# Fitting a nanobody to the helical face of a response regulator

A surface that mixes exposed hydrocarbon with charged groups poses a chemical problem: a binder must cover the greasy parts without stranding a charge away from water. The target here was a Solidesulfovibrio response regulator with a CheY-like receiver domain, and its site combined leucines, alanines and a methionine on helices with an arginine and an acidic loop. All structures and binding effects described here are computed estimates that only experiments could confirm.

Target sequence: MEHCVNRPKATLCIAERNANIRELLRREFAREGYGVVTAGSGAEVLMRLASPVGVDLLVLDDEIADPDGGSLVPLLTRLYPELAVVLHVYAGADAAGQGLRQVEKGGDFERLKAVVGEVLGAQAQAK

Starting nanobody: DVQLVESGGGLVQPGGSLRLSCAASESISDMLLIAWYRQGPGEQRELVAVILSNGRQTYADSVKGRFTISRDNAKNMVYLLMSNLRPEDTAVYYCNRNGGFPWGQGTQVTVSS

Folding the sequences together gives this model.
């Protein structure tokens, strides 16, 4: 796979507090042909989203939150109303993600990759 | 469209300070995010600092502790106070909402002995 002639099919921001899991996710999605930027905190998410590079979809782990301001989702909805967001959550965590696709954490990332593809596919058709 | 106009750039020696200004054509009170960006010679534009409408500030690692972003809603101004400047801070500086088009002309900062 030659980097000079290939463009990523979309650019993802992967927000995950654990550095080892974050790197595993980066590699999994890069293998799928995505451009990937990563964030380990809510502040880093904002820096990635405000970057000129542009982000098509955010995978947001439920441990990435602003404890003082609560969930990051309401702020992102106001700042980036057209940003696709997929929540990566433990079971039973649905209040912060009203109307957003949620994927429960599991033993592998195949379901997460499938949902990311579905959300991006739907976004492309709406456009 | 809201226009953001940068000013205050110039030539400064290493270790010096400079204050950049960003003047908005409309009220900034409702602008949830305003940010400063920079583009050095032959480089891609990069984010430097973000300020939210609630006053929260976030900085790139390369400028933490040296740069301060602030906003004055009454004057429709956003500022970037740059201290302890280094040659690698040489760039055209831009202010923008959310990193999207359109971009202003920017203001040149040159740090050279």
């Amino acid at each position: 796979m030659e980097h000079c002639v290939n463009r990523p099919k979309a650019t993802l921001c992967i927000a995950e507090r654990n550095a080892n899991i974050r790197e595993l996710l980066r590699r999994e999605f890069a293998r799928e042909g995505y451009g990937v930027v990563t964030a380990g905190s809510g502040a880093e998410v904002l820096m990635r989203l405000a970057s000129p590079v542009g982000v098509d979809l955010l995978v947001l782990d439920d441990e990435i939150a602003d404890p003082d301001g609560g969930s990051l989702v309401p702020l992102l909805t106001r700042l980036y109303p057209e940003l696709a967001v997929v929540l990566h959550v433990y079971a039973g965590a649905d209040a912060a993600g009203q109307g957003l696709r949620q994927v429960e954490k599991g033993g592998d990332f195949e379901r997460l990759k499938a949902v990311v593809g579905e959300v991006l596919g739907a976004q492309a058709q709406a456009k | 469209d809201v226009q953001l106009v940068e000013s205050g750039g110039g030539l400064v020696q290493p270790g010096g300070s400079l204050r950049l200004s960003c003047a908005a054509s409309e009220s900034i009170s409702d602008m949830l995010l305003i940010a400063w960006y920079r583009q050095g010679p032959g480089e891609q534009r990069e984010l430097v600092a973000v300020i939210l409408s609630n006053g929260r500030q976030t900085y790139a690692d390369s400028v933490k502790g040296r740069f301060t972003i602030s906003r004055d809603n009454a004057k429709n101004m956003v500022y970037l106070l740059m201290s302890n400047l280094r040659p690698e801070d040489t760039a055209v500086y831009y202010c923008n909402r959310n990193g999207g088009f359109p971009w202003g002309q920017g203001t040149q900062v040159t740090v050279s002995s």

Residues are numbered sequentially along each chain, without an antibody numbering scheme. Each mutant was built from and compared with the best design so far, called the baseline.

## CDR2 and the target helices

The first mutation, S53->D, replaced a CDR2 serine that had no stable contact with the target. The variant was predicted to bind better. D53 formed a salt bridge with target R78, which probably outweighed the loss of packing between binder N98 and target Y80. This mutant became the baseline.

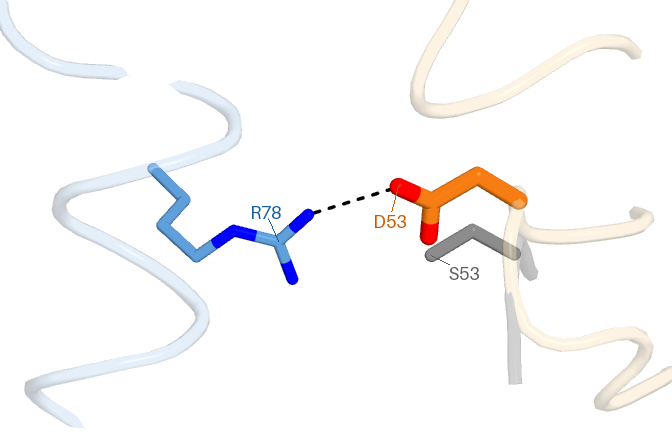
S53->D beside target R78, with the old side chain gray, the new one orange and target residues blue. Throughout, dashed lines are the polar contacts of just the one model drawn; only those that persist from model to model count as bonds in the text.

L52->I + T58->W + Y59->V changed residues that respectively touched target L75, lay against target A43 and M47, and grazed M47. Our calculations indicated a roughly neutral effect on complex formation, so the baseline stayed. I52 shifted to target L79, and W58 additionally reached target L46 and P67. Binder L33 and R56 lost packing, perhaps offsetting the gains.

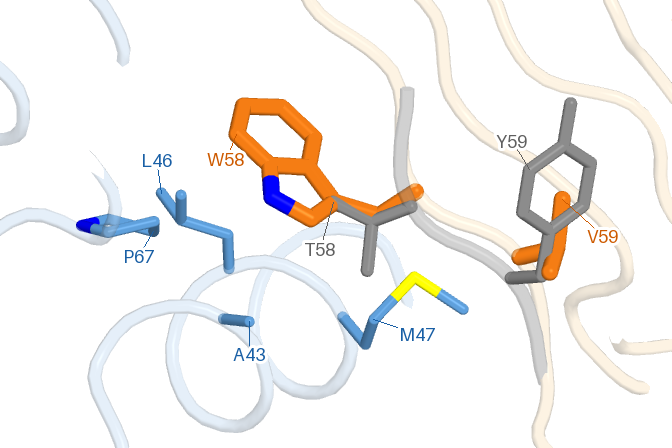
T58->W + Y59->V with target A43, L46, M47 and P67.

L52->I + D53->N + R56->S altered the contact with target L75 and removed two charges: D53 had paired with target R78, and R56 with target D66 and D68. As a result, predicted affinity fell sharply. I52 moved to target L46, S56 kept contact with target P67, and N53 found no lasting partner. Losing both sets of salt bridges together was a plausible cause.

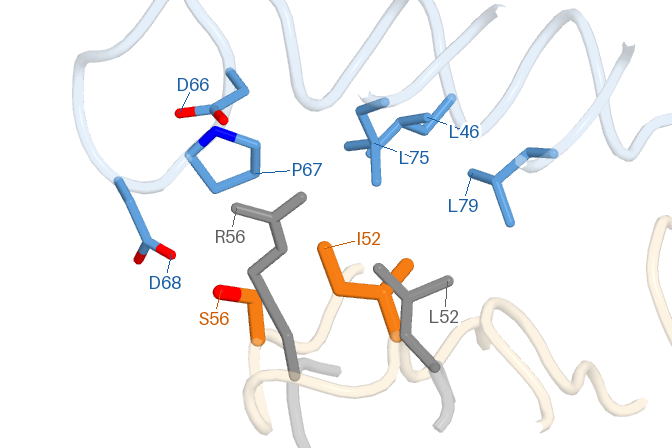
R56->S + L52->I with target L46, D66, P67, D68, L75 and L79.

## The hydrophobic patch and its borders

L33->D + L52->A + T58->V changed the residues covering target A50 and L79, L75, and A43 and M47, respectively. The variant was predicted to bind far worse and could not be placed reliably on the target. A carboxylate facing hydrocarbon, together with a shortened side chain at 52, may have undermined the packing.

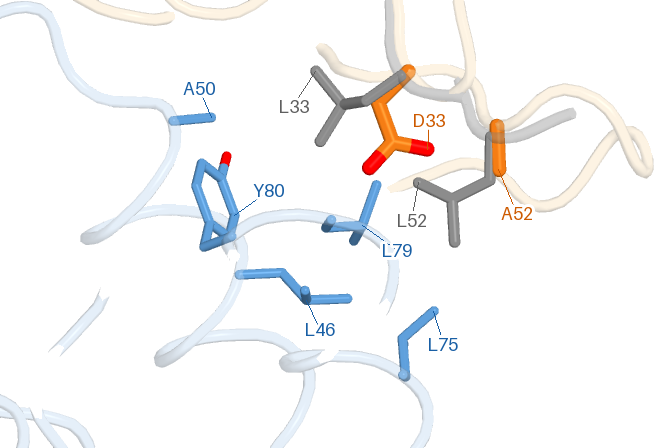
L33->D + L52->A laid onto the earlier pose, with target L46, A50, L75, L79 and Y80.

L33->M + R56->K + N98->D replaced the leucine on target A50 and L79, the arginine paired with target D66 and D68, and an asparagine brushing L79. Our calculations indicated that this strongly disfavored complex formation. No dependable binding geometry emerged, so contacts could not show which mutation mattered.

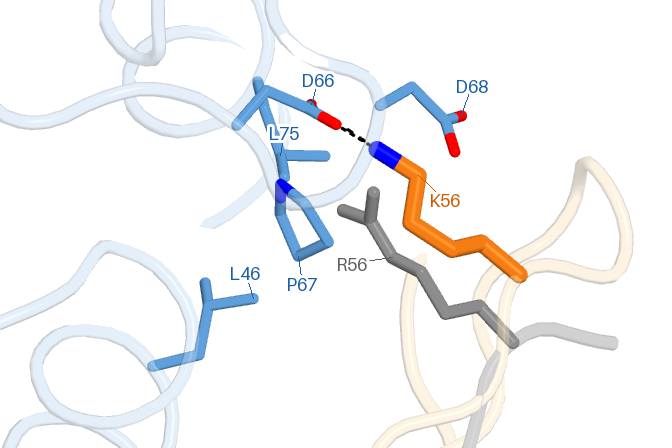
R56->K with target L46, D66, P67, D68 and L75.

L32->N + V50->D + Y59->D affected a leucine lying on target R78 and L79 and two residues lightly touching target M47. Predicted affinity dropped steeply. The nanobody adopted a different pose, with N32 on target L24 and D50 hydrogen-bonded to target N18 and N20. Its more polar face probably no longer suited the original patch.

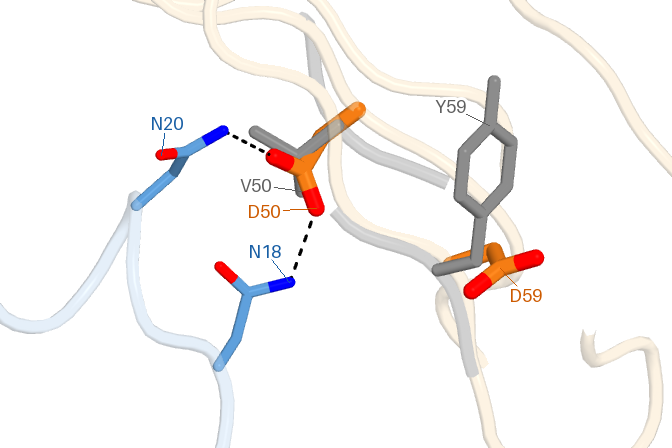
V50->D + Y59->D with target N18 and N20, the old binder laid onto the new pose.

Y59->N alone replaced the tyrosine that skimmed target M47. The variant was predicted to bind about as well and was not kept. N59 made similarly faint contact, while binder V50 settled against target M47, suggesting that the ring contributed little.

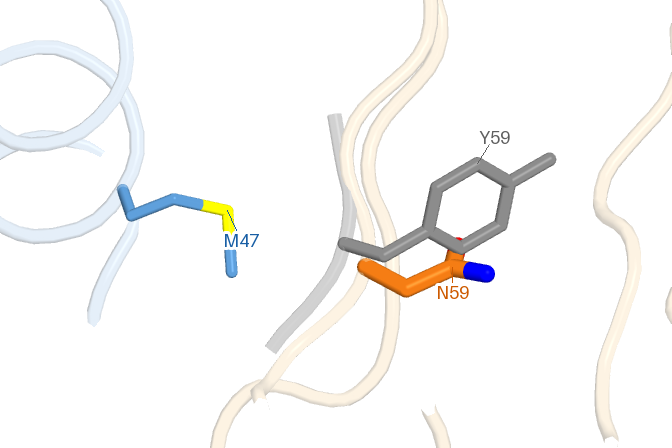
Y59->N beside target M47.

L32->Y put an aromatic ring where leucine had rested on target R78 and L79. Our calculations indicated that it strongly disfavored complex formation, and no trustworthy pose was found. This single mutation showed that position 32 was sensitive, possibly because a broad, rigid ring fitted poorly there.

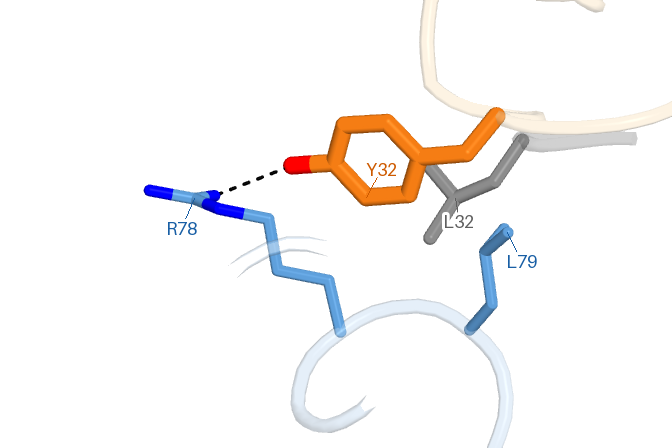
L32->Y with target R78 and L79.

## The target loops and neighboring helices

R56->T + T58->V + G99->P changed the arginine bridging to target D66 and D68, the threonine on target A43 and M47, and a CDR3 glycine without a regular partner. Predicted affinity increased, and all three mutations entered the baseline. T56 gave up the salt bridges but still touched target P67 and hydrogen-bonded to D68, as binder N54 now did too. V58 kept threonine's contacts, and P99 met target P52. Added nonpolar packing and a stiffer CDR3 may have helped, though no mutation was tested alone.

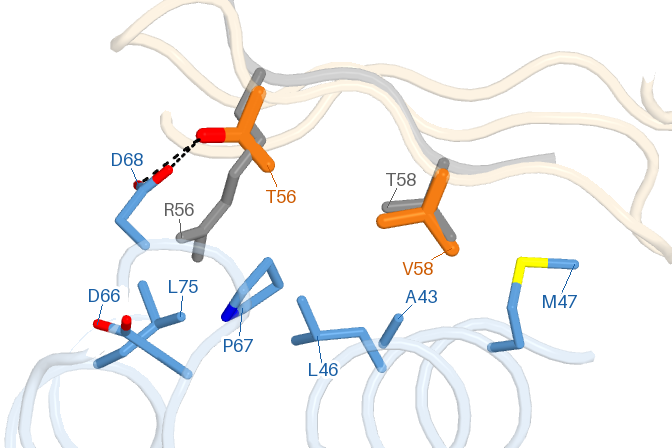
R56->T + T58->V with target A43, M47, D66, P67 and D68.

L32->D + L33->Y + T56->L replaced both CDR1 leucines touching target L79, along with the threonine bonded to target D68. The variant was predicted to bind far worse, with no reliable placement. Leucine could not supply threonine's side-chain hydrogen bond, and new charge and bulk may have disrupted packing around target L79.

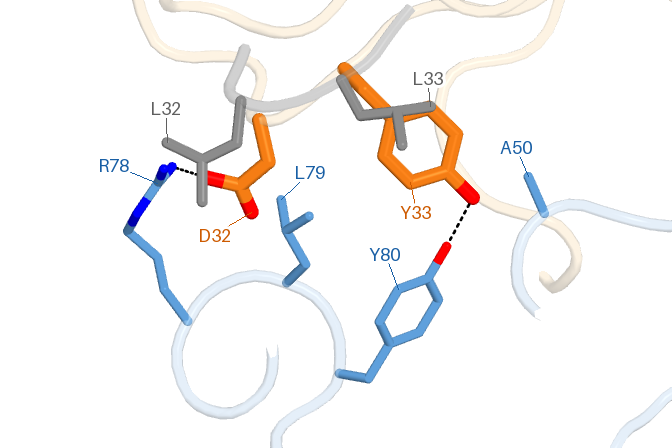
L33->Y + L32->D with target A50, R78, L79 and Y80.

L32->F + T56->I + Y59->R altered the contacts with target R78 and L79, with P67 and D68, and marginally with M47. Our calculations indicated that complex formation was much less favorable. F32 and I56 kept the same packing partners, but the hydrogen bond to target D68 disappeared. That loss, or another ring at 32, could have been responsible.

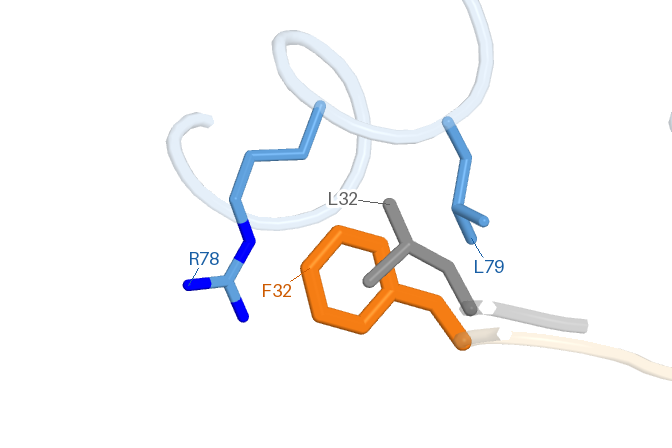
L32->F with target R78 and L79.

D53->E + V58->E + N98->W changed the partner of target R78, the valine on target A43 and M47, and an asparagine grazing target Y80. Predicted affinity decreased greatly. Without a credible pose the cause remained uncertain, although burying E58 against nonpolar residues would probably have been costly.

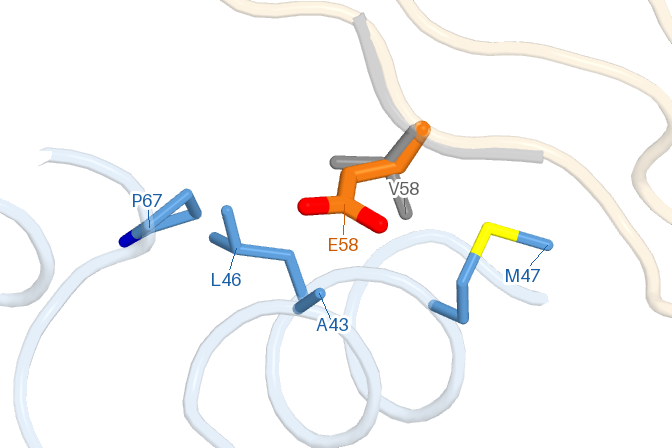
V58->E laid onto the earlier pose, with target A43, L46, M47 and P67.

V50->F enlarged a residue that only brushed target M47 and A50. The variant was predicted to bind worse. F50 pressed against target L46 and M47, but binder L47 lost contact with target S51. The ring may have gained its own contacts by disturbing the fit nearby.

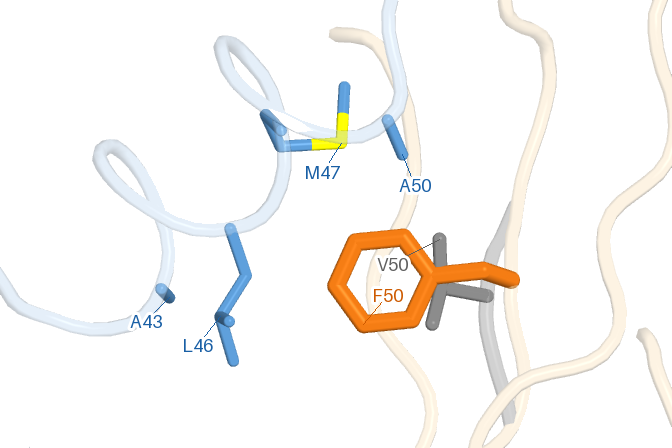
V50->F with target A43, L46, M47 and A50.

## CDR1 and CDR3 at the rim

D30->G + L32->K + G100->N changed the leucine on target R78 and L79 and two residues with no persistent target contact. Our calculations indicated that this favored complex formation, and it became the baseline. K32 kept leucine's partners, presumably through its flexible hydrocarbon stem, while G30 and N100 remained unengaged. Binder L52 gained packing with target L79, but the contacts did not reveal which mutation helped.

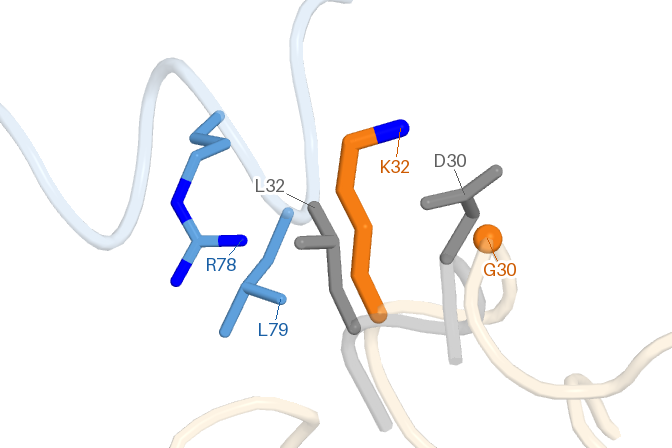
L32->K + D30->G with target R78 and L79.

F101->A removed a CDR3 ring that had no sustained contact with the target. Predicted affinity roughly held, and the baseline was unchanged. A101 was equally unengaged, consistent with a position outside the interface.

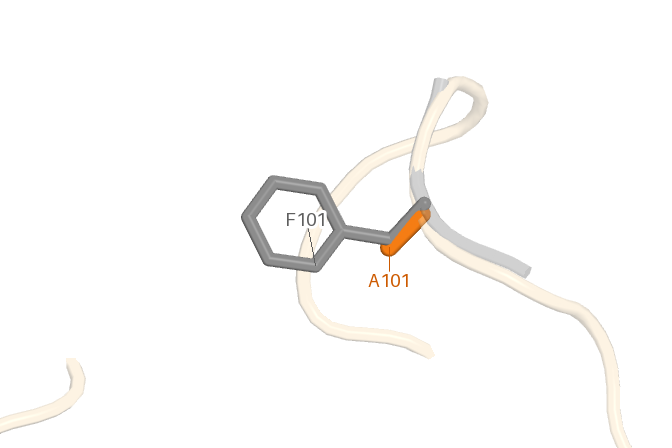
F101->A, with no target residue close enough to draw.

L33->K + D53->E + P99->R replaced the partners of target A50, R78 and P52, respectively. The variant was predicted to bind far worse. K33 moved to target Y80, E53 retained the salt bridge, and R99 touched target P52 and G54. Binder L47 and T56 lost their respective interactions with target S51 and D68, suggesting that the longer side chains had unsettled the wider fit.

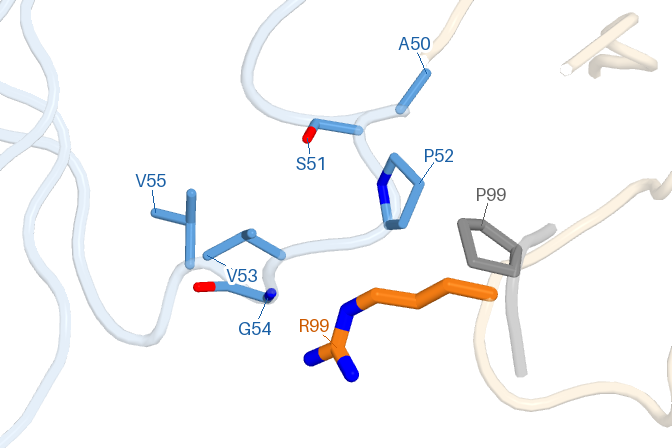
P99->R with target A50, S51, P52, V53, G54 and V55.

## From the polar edge to the central patch

S29->A + K32->L + N54->T changed a serine with no steady partner, the lysine on target R78 and L79, and an asparagine skimming target D68. Our calculations indicated little effect on complex formation, so the baseline stayed. L32 packed as lysine had, and T54 grazed target D68 and R78. The positive charge at 32 therefore seemed dispensable.

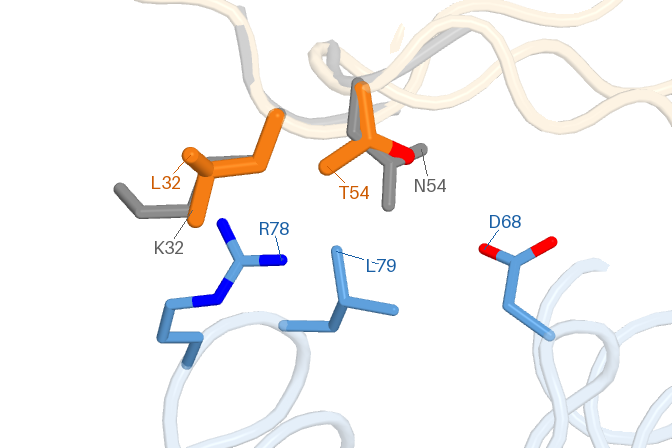
K32->L + N54->T with target D68, R78 and L79.

D53->Q + N54->K + Y59->H replaced the aspartate paired with target R78 and two residues lightly touching target D68 and M47. As a result, predicted affinity fell sharply. K54 packed against target D68 and made a backbone hydrogen bond to it, but Q53 formed no salt bridge, and binder L52 left target L75 and L79 for L46. Those losses probably outweighed the new contacts.

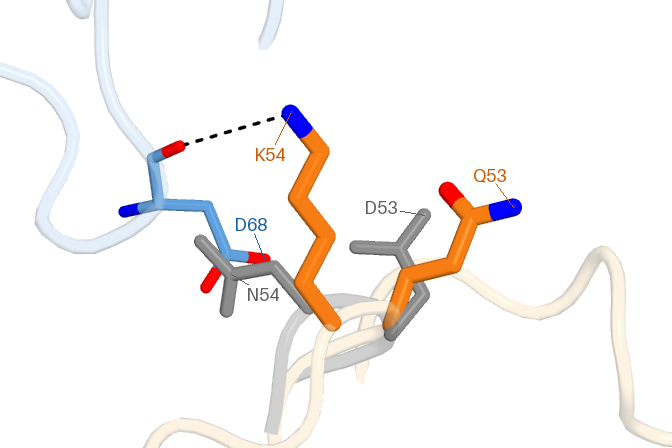
N54->K + D53->Q with target D68, the old binder laid onto the new pose.

K32->L + V50->Y + V58->F changed the lysine on target R78 and L79 and two valines beside target M47. The variant was predicted to bind far worse. Y50 hydrogen-bonded to the backbone of target A43 and touched L46 and M47, while L32 and F58 kept the existing partners. However, binder L47 lost target M47 and S51, and binder L52 lost target L75. As with V50->F, added bulk may have displaced useful packing.

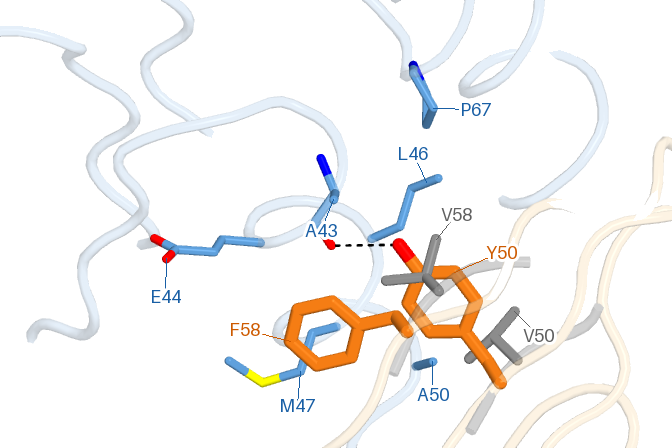
V58->F + V50->Y with target A43, E44, L46, M47, A50 and P67.

## The whole interface

The best design carried D30->G + L32->K + S53->D + R56->T + T58->V + G99->P + G100->N and was predicted to bind far better than the starting nanobody, with a confidently modelled interface.

Final sequence: DVQLVESGGGLVQPGGSLRLSCAASESISGMKLIAWYRQGPGEQRELVAVILDNGTQVYADSVKGRFTISRDNAKNMVYLLMSNLRPEDTAVYYCNRNPNFPWGQGTQVTVSS

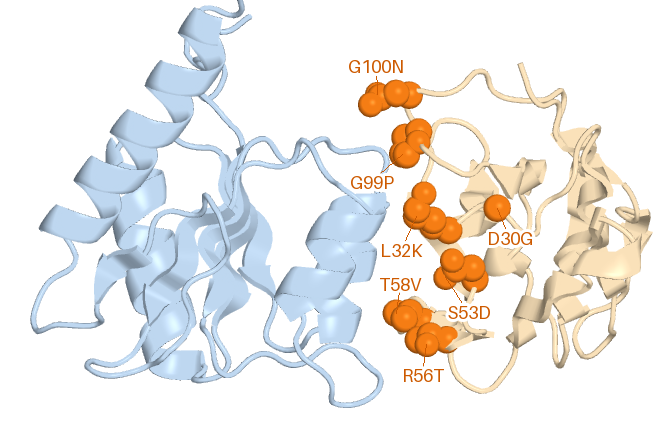
The final complex, with the target pale blue, the binder pale orange and side chains that differ from the start as orange spheres.

The predictions favor moderately sized nonpolar side chains over the target helices: binder L33 on target A50, L52 on target L75 and L79, and V58 on target A43 and M47. The framework takes part too, with L47 on target M47, A50 and S51, and Y37 hydrogen-bonding to the backbone of target A50. Binder Y37 and P99 both cover target P52.

At the polar edge, they favor aspartate at binder position 53 to pair with target R78, the only improvement traced to a single mutation. Threonine suits position 56, where it can touch target P67 and hydrogen-bond to D68. Position 32 accepts leucine or lysine, while 59 and 101 can do without their rings.

The predictions argue against aromatic rings at binder positions 32 and 50. Less directly, since the evidence comes from combined mutations, they also argue against neutralizing D53, removing the hydroxyl at 56, or placing charges at 33, 50 or 58, which face the target's hydrophobic patch.